# Side-chain swaps in a minibinder against a Clostridiaceae KOW domain-containing protein

The target was a KOW domain-containing protein from a Clostridiaceae bacterium; the sequence used may represent one domain of it.

Target sequence: MLKGEFNRGDLVVSVAGHDRGDLLIVLGPESEPSREKAPRYLVADGRRRSVARGKLKKKNGLHLRMTEPGFAPCLPTDLPPPLTQEAYNLDAYLRCLIKDYTAGQNGKKY

The site comprised a helical stretch from Gln85 to Asp100, together with loop residues Arg47 and Cys74 to Asp78. It offered both charged and nonpolar side chains to the binder, an 88-residue helical protein.

Starting binder sequence: SKKWEEILEKIRKTDSLEEMKEYIDILLEALKKGEATDEVLNILKKNRPFLIKFGYLKELQKILEEYPLKEENKKQLKEIIKLYKKDQ

Modelled complex:
């Protein structure tokens, strides 16, 4: 697997730019990979980077680091349009999964 | 109905898997009671990723087989189970 390549559903962290350190879920490719260009991905977190609000982020794959492959299964190949119930539900799925992951990293079970 | 719209709004706004599971469980109990099953099934269909996350295949099959559903609702639930299995 080439550096900077990811699959739909991967949990990643941004390692560059003003969103450095943010956890994001890969929604799919934005551009075709090539030998000379790292692929770009659509990413979201169901919060600031929201499908429902049309605020997806496009990230160079080299600016992402894998945190957990296949983290969010069942993502649609074709993203729902903004302001639809399907987009709000997708945001909830992303947001809940990321928060659950973060809670597990910060604490032990009681 | 206003009740189910309120639950849908809570689903849209929560960031807690624990709260989400409670909302999904309320919807599944509503199916068992025969309450507003068209609306409930539509919400469940649109939230299949959570049904899969929570591992609810057997529960959905139990509701289909053991509870008195209207024929239209049986068709809807069968479709949800079919899509669940394809999405796994």
């Amino acid at each position: 697997m080439l550096k900077g390549e990811f699959n739909r559903g991967d949990l990643v962290v941004s390692v560059a730019g003003h969103d450095r350190g943010d956890l994001l879920i890969v929604l799919g490719p934005e551009s075709e990979p090539s030998r000379e260009k790292a692929p770009r991905y659509l990413v979201a977190d169901g919060r600031r980077r929201s499908v429902a609000r049309g605020k997806l982020k496009k990230k160079n794959g080299l600016h992402l680091r894998m945190t957990e492959p296949g983290f969010a299964p069942c993502l649609p190949t074709d993203l729902p349009p903004p302001l639809t119930q399907e987009a709000y539900n997708l945001d909830a799925y992303l947001r809940c999964l990321i928060k659950d992951y973060t809670a597990g990293q910060n604490g032990k079970k009681y | 109905s206003k009740k189910w719209e309120e639950i849908l709004e809570k689903i849209r706004k929560t960031d807690s898997l624990e709260e989400m599971k409670e909302y999904i469980d309320i919807l599944l109990e509503a199916l068992k009671k025969g309450e507003a099953t068209d609306e409930v099934l539509n919400i469940l269909k649109k939230n299949r990723p959570f049904l899969i996350k929570f591992g609810y295949l057997k529960e959905l099959q139990k509701i289909l087989e053991e509870y008195p559903l209207k024929e239209e609702n049986k068709k809807q639930l069968k479709e949800i189970i079919k899509l669940y299995k394809k999405d796994q």

All structures and binding effects described here were computed, and none was measured. Each variant was made from, and compared with, the best design up to that point, called the working design. Swaps always refer to the binder.

## 1. I52Q

I52Q was predicted to impair binding severely. Ile52, in the binder's third helix, had packed against target Cys74, and glutamine still did. Binder Arg12 gained contact with target Gln85, while binder Asp15 stopped packing against target Arg47. A polar amide may suit the cysteine less well than a hydrocarbon, although these modest changes did not explain so large a penalty.

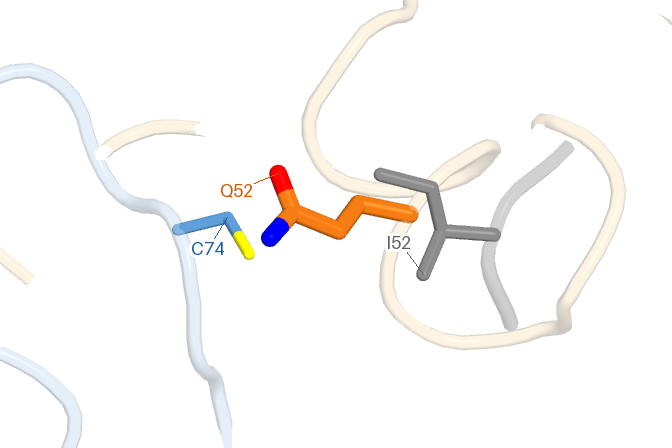
I52Q beside target Cys74, with the old side chain in gray, the new one in orange and target residues in blue. Throughout, dashed lines are the polar contacts of just the one model drawn; only those that persist from model to model count as bonds in the text.

## 2. L8F, T14F, D15A and L17K

With L8F, T14F, D15A and L17K, predicted binding was much weaker, and the binder could not be placed reliably. In the working design, Leu8 touched target Gln85, Thr14 made a backbone hydrogen bond to Arg95, Asp15 formed salt bridges with Arg47 and Lys99, and Leu17 rested on Cys96 and Asp100. Removing an acid and adding a lysine near this basic patch may have been costly, but no single swap could be blamed.

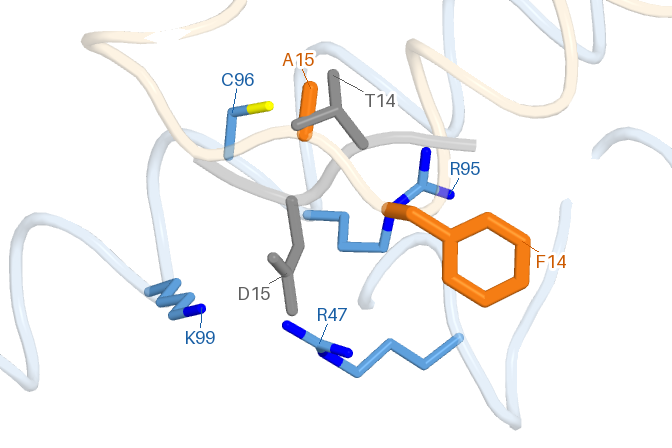
D15A and T14F, laid onto the earlier pose, with target Arg47, Arg95, Cys96 and Lys99.

## 3. E65K

E65K was predicted to be tolerated, with essentially no change. Neither residue at this position in the fourth helix made steady contact with the target, which probably explains why reversing the charge mattered so little. The swap was not retained.

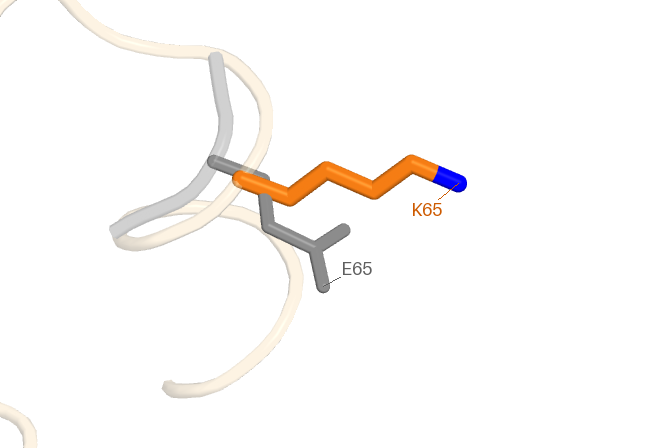
E65K, with no target residue close enough to be drawn.

## 4. D15Y

D15Y was expected to hurt greatly. Asp15, in the loop after the binder's first helix, had lain against target Arg47, Arg95 and Lys99, pairing its charge with Arg47 and Lys99. With tyrosine, no dependable binding arrangement emerged. A bulky, neutral ring cannot form salt bridges, suggesting that this patch favored an acid.

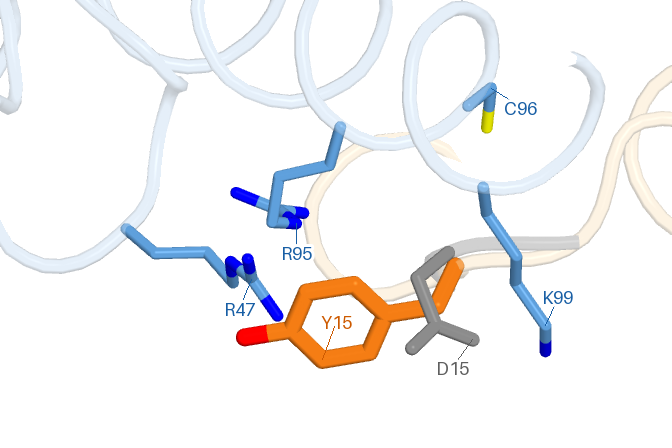
D15Y with target Arg47, Arg95, Cys96 and Lys99.

## 5. R12A, D15E, L17S and K46Q

The combination of R12A, D15E, L17S and K46Q was about level with the working design by the score and was not adopted. Ala12 preserved arginine's packing on target Tyr88 and its backbone hydrogen bond to Arg95. Glu15 bridged to target Arg47 and Arg95 instead of Arg47 and Lys99, consistent with a preference for negative charge.

Ser17 traded leucine's packing for a hydrogen bond to target Asp100, which also gained a salt bridge from binder Lys53. Gln46 gave up lysine's contacts with target Gln85 and Glu86 but hydrogen-bonded to Asn89. Gains and losses may have cancelled.

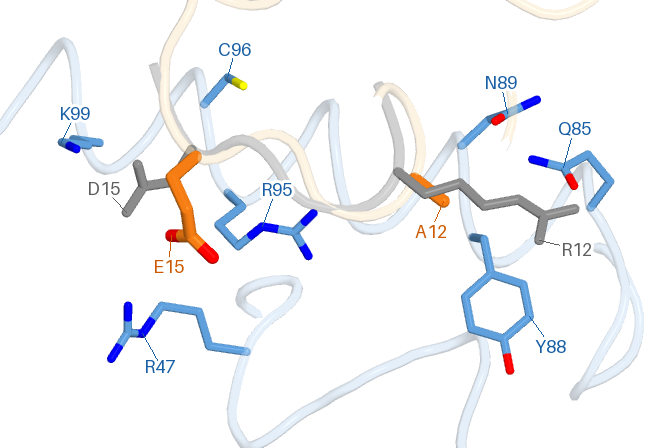
D15E and R12A with target Arg47, Gln85, Tyr88, Asn89, Arg95, Cys96 and Lys99.

## 6. I11V

The I11V variant was inferior by the score. Ile11, in the first helix, had only grazed target Asn89, Ala92 and Arg95. The shorter valine no longer reached Arg95, and binder Asp15 lost its packing against target Arg47. The missing carbon may have helped support the neighboring loop, though the evidence was indirect.

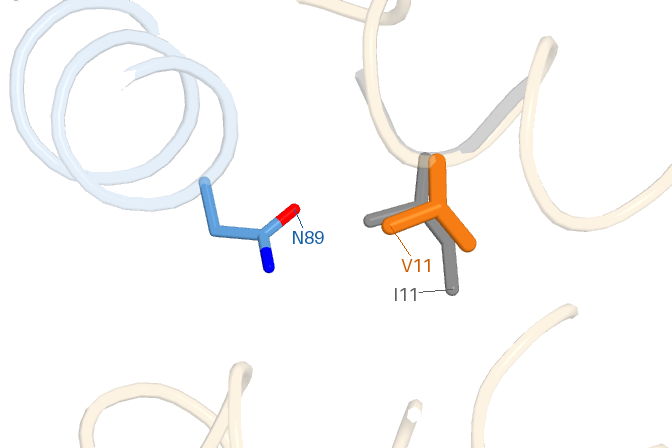
I11V beside target Asn89.

## 7. L17N

L17N was predicted to be highly damaging, leaving the binder's position uncertain. Leu17, in the second helix, had covered target Cys96 and Asp100. Asparagine may have lost that packing without a compensating bond. Polarity alone was an insufficient explanation, since serine had been accommodated here alongside other swaps in variant 5.

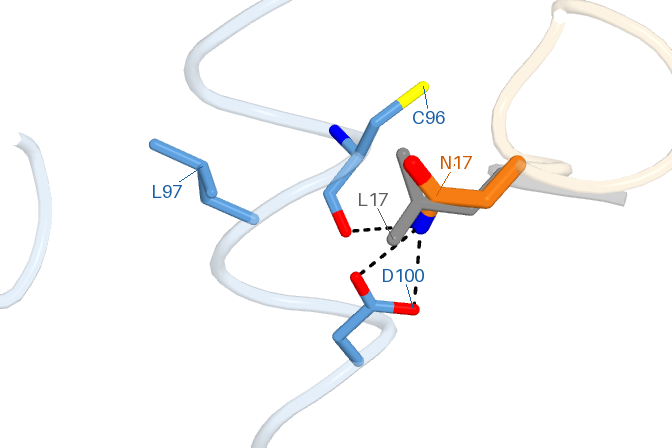
L17N with target Cys96, Leu97 and Asp100.

## 8. L8E, I11V, T14A and F50W

Predicted binding was far weaker with L8E, I11V, T14A and F50W, and no reliable complex was obtained. The first three altered binder residues near target Gln85 and Arg95. Phe50, in the third helix, had sat against target Ala92, Tyr93 and Cys96, where tryptophan may have been too large. Its effect could not be separated from the others, and I11V had already been unfavorable alone.

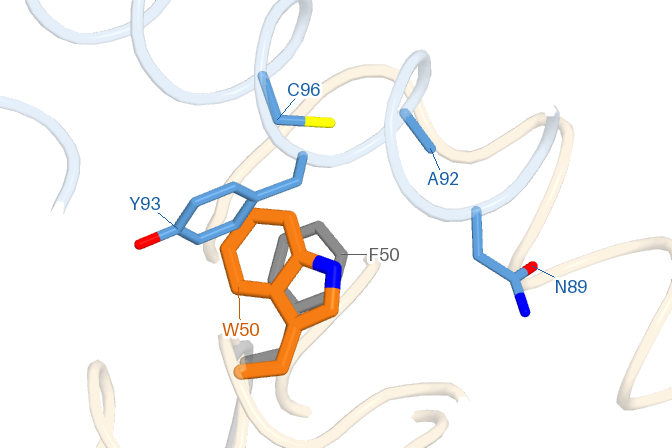
F50W with target Asn89, Ala92, Tyr93 and Cys96.

## 9. K46S

K46S was predicted to improve binding. Lys46, in the third helix, had packed on target Gln85 and formed a salt bridge with Glu86; serine replaced both with a hydrogen bond to Gln85. A short hydroxyl side chain may fit this close approach better than a long, flexible lysine, whose exposed salt bridge could have been worth little. This variant became the working design.

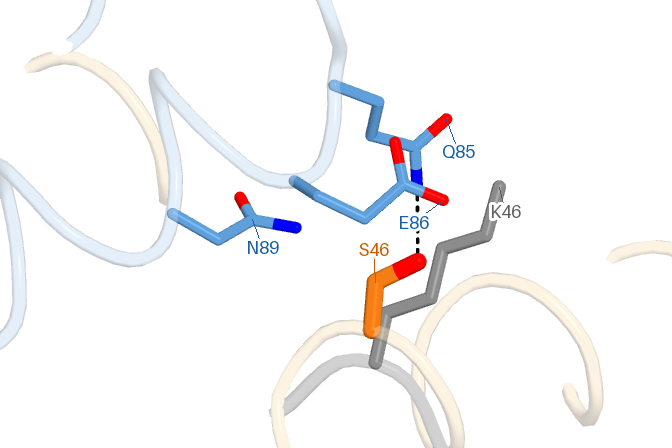
K46S with target Gln85, Glu86 and Asn89.

## 10. K53Y

K53Y was expected to hurt and was set aside. Lys53, in the third helix, had touched target Leu97, whereas tyrosine also reached Pro73 and Tyr93. Meanwhile, binder Pro49 lost contact with target Cys74. The ring may have disturbed nearby packing in this sequence, so broader contact did not ensure a better prediction.

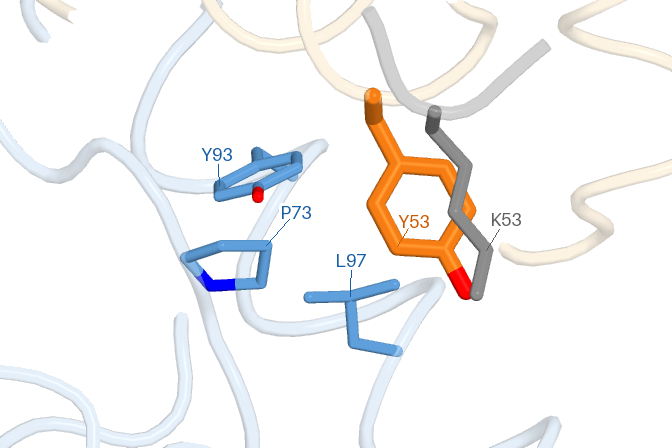
K53Y with target Pro73, Tyr93 and Leu97.

## 11. L17F

L17F left predicted binding about the same. Phenylalanine maintained leucine's contacts with target Cys96 and Asp100 and extended to Tyr93 and Leu97. This largely nonpolar surface apparently had room for a ring, but the added packing brought no clear benefit, and the working design kept leucine.

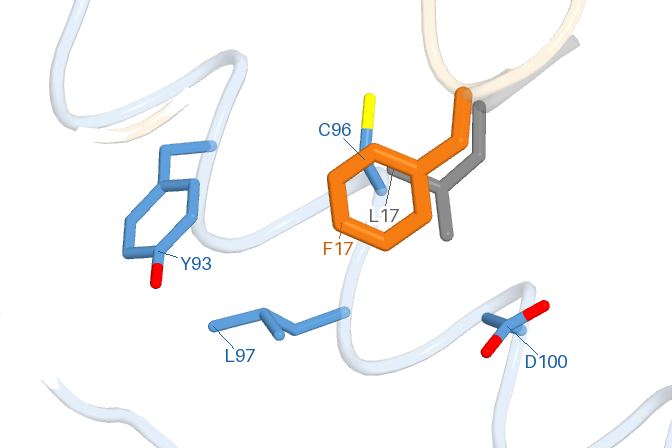
L17F with target Tyr93, Cys96, Leu97 and Asp100.

## 12. T14N, S16Q, S46D and D87E

Together, T14N, S16Q, S46D and D87E were predicted to impair binding sharply, and the binder had no well-defined placement. Thr14 and Ser46 had hydrogen-bonded to target Arg95 and Gln85, respectively, while Ser16 and Asp87 had only brushed Cys96 and Cys74. An aspartate at position 46 could be repelled by target Glu86, though that swap was not tested alone.

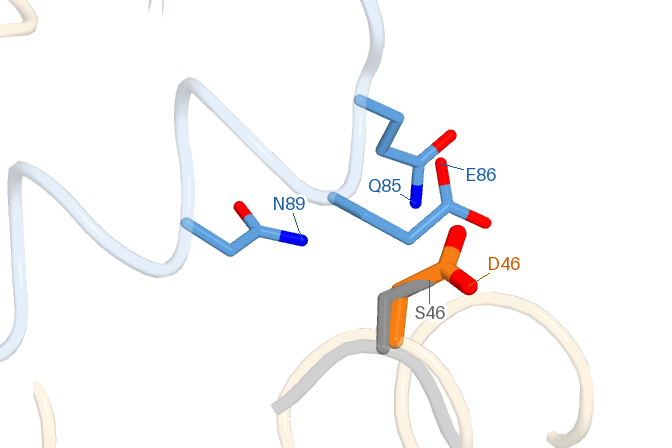
S46D, laid onto the earlier pose, with target Gln85, Glu86 and Asn89.

## 13. R12Q

R12Q was predicted to be advantageous and was carried forward with K46S. Glutamine, in the first helix, kept arginine's packing on target Tyr88 and the backbone hydrogen bond to Arg95, and added a hydrogen bond to Asn89. That bond, or the removal of positive charge near Arg95, may account for the gain.

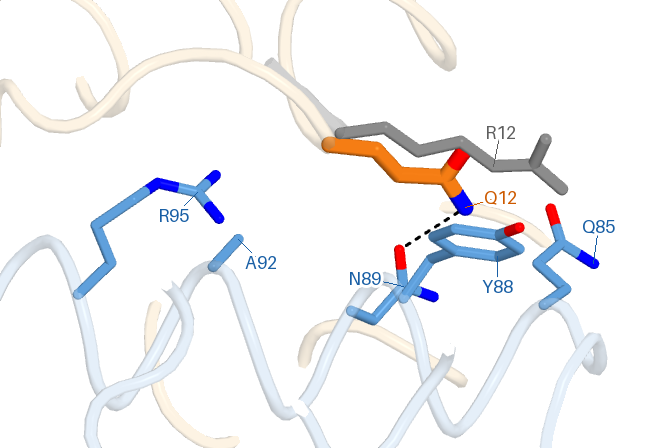
R12Q with target Gln85, Tyr88, Asn89, Ala92 and Arg95.

## 14. Q12K, K13R, D15E and F50R

The variant carrying Q12K, K13R, D15E and F50R was far inferior by the score and yielded no trustworthy pose. Q12K removed the amide bonded to target Asn89, while K13R and D15E conserved charge near Arg95. F50R introduced a charge where phenylalanine had covered target Ala92, Tyr93 and Cys96. Burying that charge was a plausible cause, but the effects were not separable.

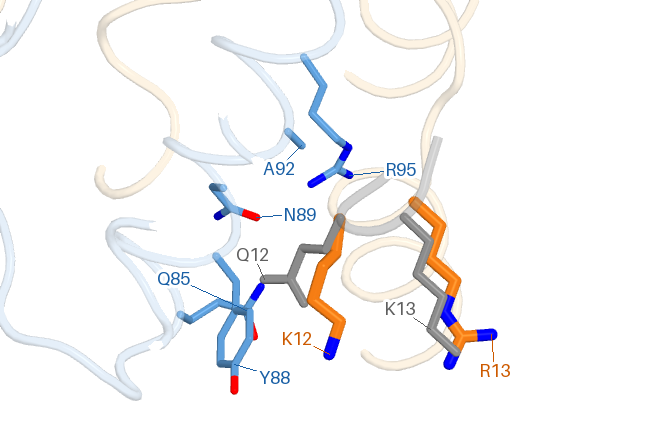
Q12K and K13R with target Gln85, Tyr88, Asn89, Ala92 and Arg95.

## 15. L17F, N47A, P49Q and K53Y

With L17F, N47A, P49Q and K53Y, predicted binding was stronger, and all four entered the working design. Phe17 again spread across target Tyr93, Cys96, Leu97 and Asp100. Ala47, like asparagine, packed on target Asn89, and Tyr53 lay against Tyr93 rather than Leu97. Where Pro49 had offered only packing, glutamine hydrogen-bonded to the backbone of target Cys74 and touched Pro76 and Tyr93.

Binder Ser46 gained packing on target Gln85 and Glu86, although binder Gln12 lost its bond to Asn89 and Asp15 its packing on Arg47. Alone, L17F had been neutral and K53Y unfavorable, so the gain presumably arose from the other swaps or from the combination.

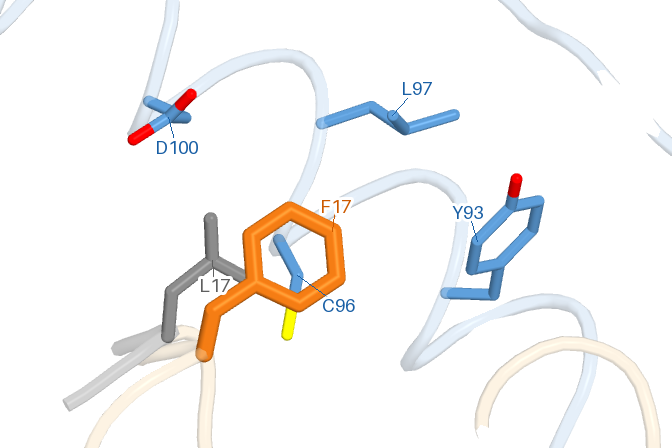
L17F with target Tyr93, Cys96, Leu97 and Asp100.

## 16. N42H, A47V, R48E and F50Y

N42H, A47V, R48E and F50Y, all in the third helix, were expected to hurt considerably. His42 lacked Asn42's backbone hydrogen bond to target Gln85, and Val47 still touched Asn89. Glu48 forfeited Arg48's salt bridge with target Glu86. Tyr50 hydrogen-bonded to the backbone of target Ala92 and Tyr93 but stopped packing on Ala92 and Cys96.

Binder Gln49 and Lys86 also lost their contacts with the target loop. New backbone hydrogen bonds, from binder Lys13 to target Arg95 and from Gln49 to Asn89, apparently did not compensate.

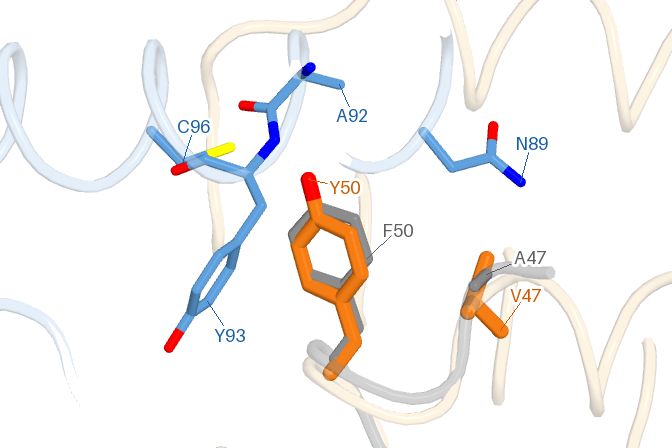
F50Y and A47V with target Asn89, Ala92, Tyr93 and Cys96.

## 17. Q12I, S16F, N42H and D87I

The set Q12I, S16F, N42H and D87I was predicted to be very damaging. The binder adopted a different pose, in which positions 12 and 42 made no steady contact and Phe16 merely skimmed target Cys74. Asp87, in the fifth helix, had packed on target Pro76 and hydrogen-bonded to Thr77; isoleucine instead lay against Ala92, Arg95, Cys96 and Lys99. Replacing polar groups with greasy ones may have favored this rearrangement.

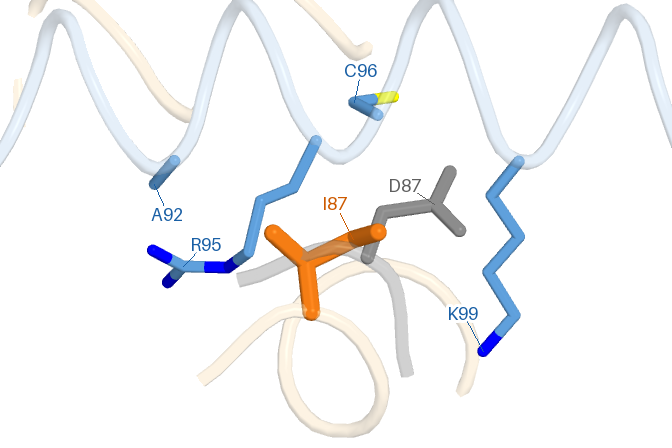
D87I, with the old binder laid onto the new pose, beside target Ala92, Arg95, Cys96 and Lys99.

## 18. L8K

L8K was predicted to be tolerated but was not kept. Leu8, in the first helix, had packed on target Gln85, whereas lysine found no steady partner. The pose also changed, so the similar outcome did not establish that this contact was dispensable in the original arrangement.

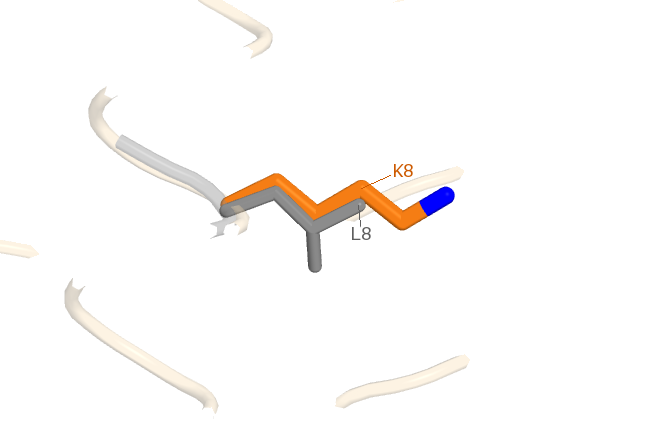
L8K, with the old binder laid onto the new pose and no target residue close enough to be drawn.

## 19. I11V, K13Q, A47G and D87N

Predicted binding became much weaker with I11V, K13Q, A47G and D87N. Positions 11 and 13 kept their faint contacts, while Gly47 only grazed target Asn89. Asn87 lost aspartate's hold on target Pro76 and Thr77, and binder Gln49 and Lys86 also left that loop. Loop detachment and glycine's tendency to loosen helices may both have contributed, as may I11V.

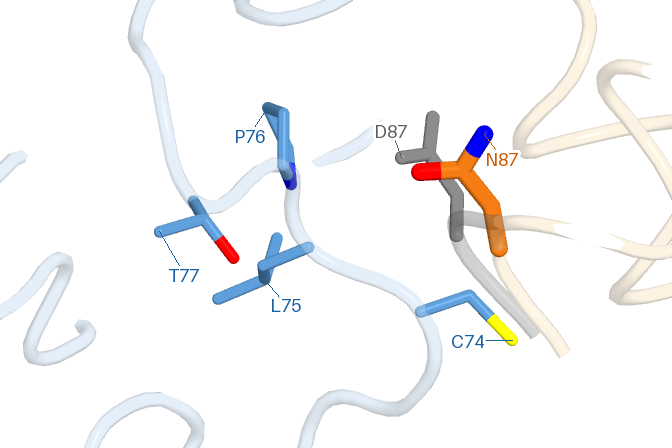
D87N with target Cys74, Leu75, Pro76 and Thr77.

## The final design and what the target favored

Variant 15 was the best overall, carrying R12Q, L17F, K46S, N47A, P49Q and K53Y. It was far superior to the start by the score, and its interface was predicted with confidence.

Final binder sequence: SKKWEEILEKIQKTDSFEEMKEYIDILLEALKKGEATDEVLNILKSARQFLIYFGYLKELQKILEEYPLKEENKKQLKEIIKLYKKDQ

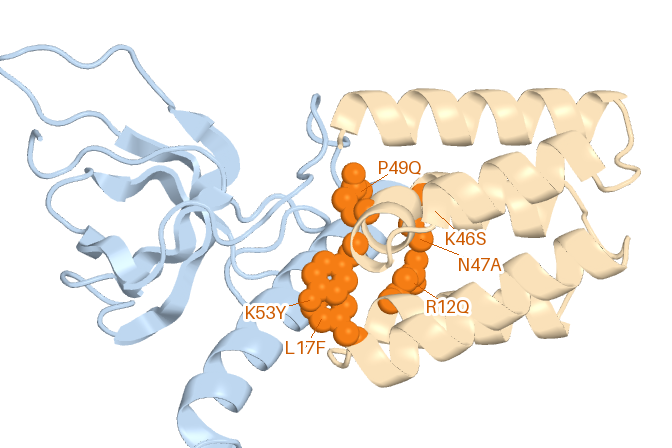
The whole final complex, with the target in pale blue, the binder in pale orange and side chains that differ from the start as orange spheres.

The predictions favored an acid at binder position 15, facing target Arg47, Arg95 and Lys99, and nonpolar packing by binder Phe50 and Phe17 around target Tyr93 and Cys96, although leucine at 17 had done about as well. They preferred isoleucine at 52, against target Cys74, and at 11. Near target Gln85 to Asn89, neutral polar Ser46 and Gln12 were each favored over long basic residues.

Binder Gln49 and Asp87 hydrogen-bonded to the target loop, Arg48 paired with target Glu86, and Ala47 and Tyr53 packed on target Asn89 and Tyr93. Support for these choices, as for Phe50, came only from combined swaps.

The predictions argued most directly against tyrosine at 15, asparagine at 17, glutamine at 52, valine at 11, and tyrosine at 53 without its accompanying swaps. Every variant that replaced Phe50 or Asp87 also fared much worse by the score, though always with other changes present.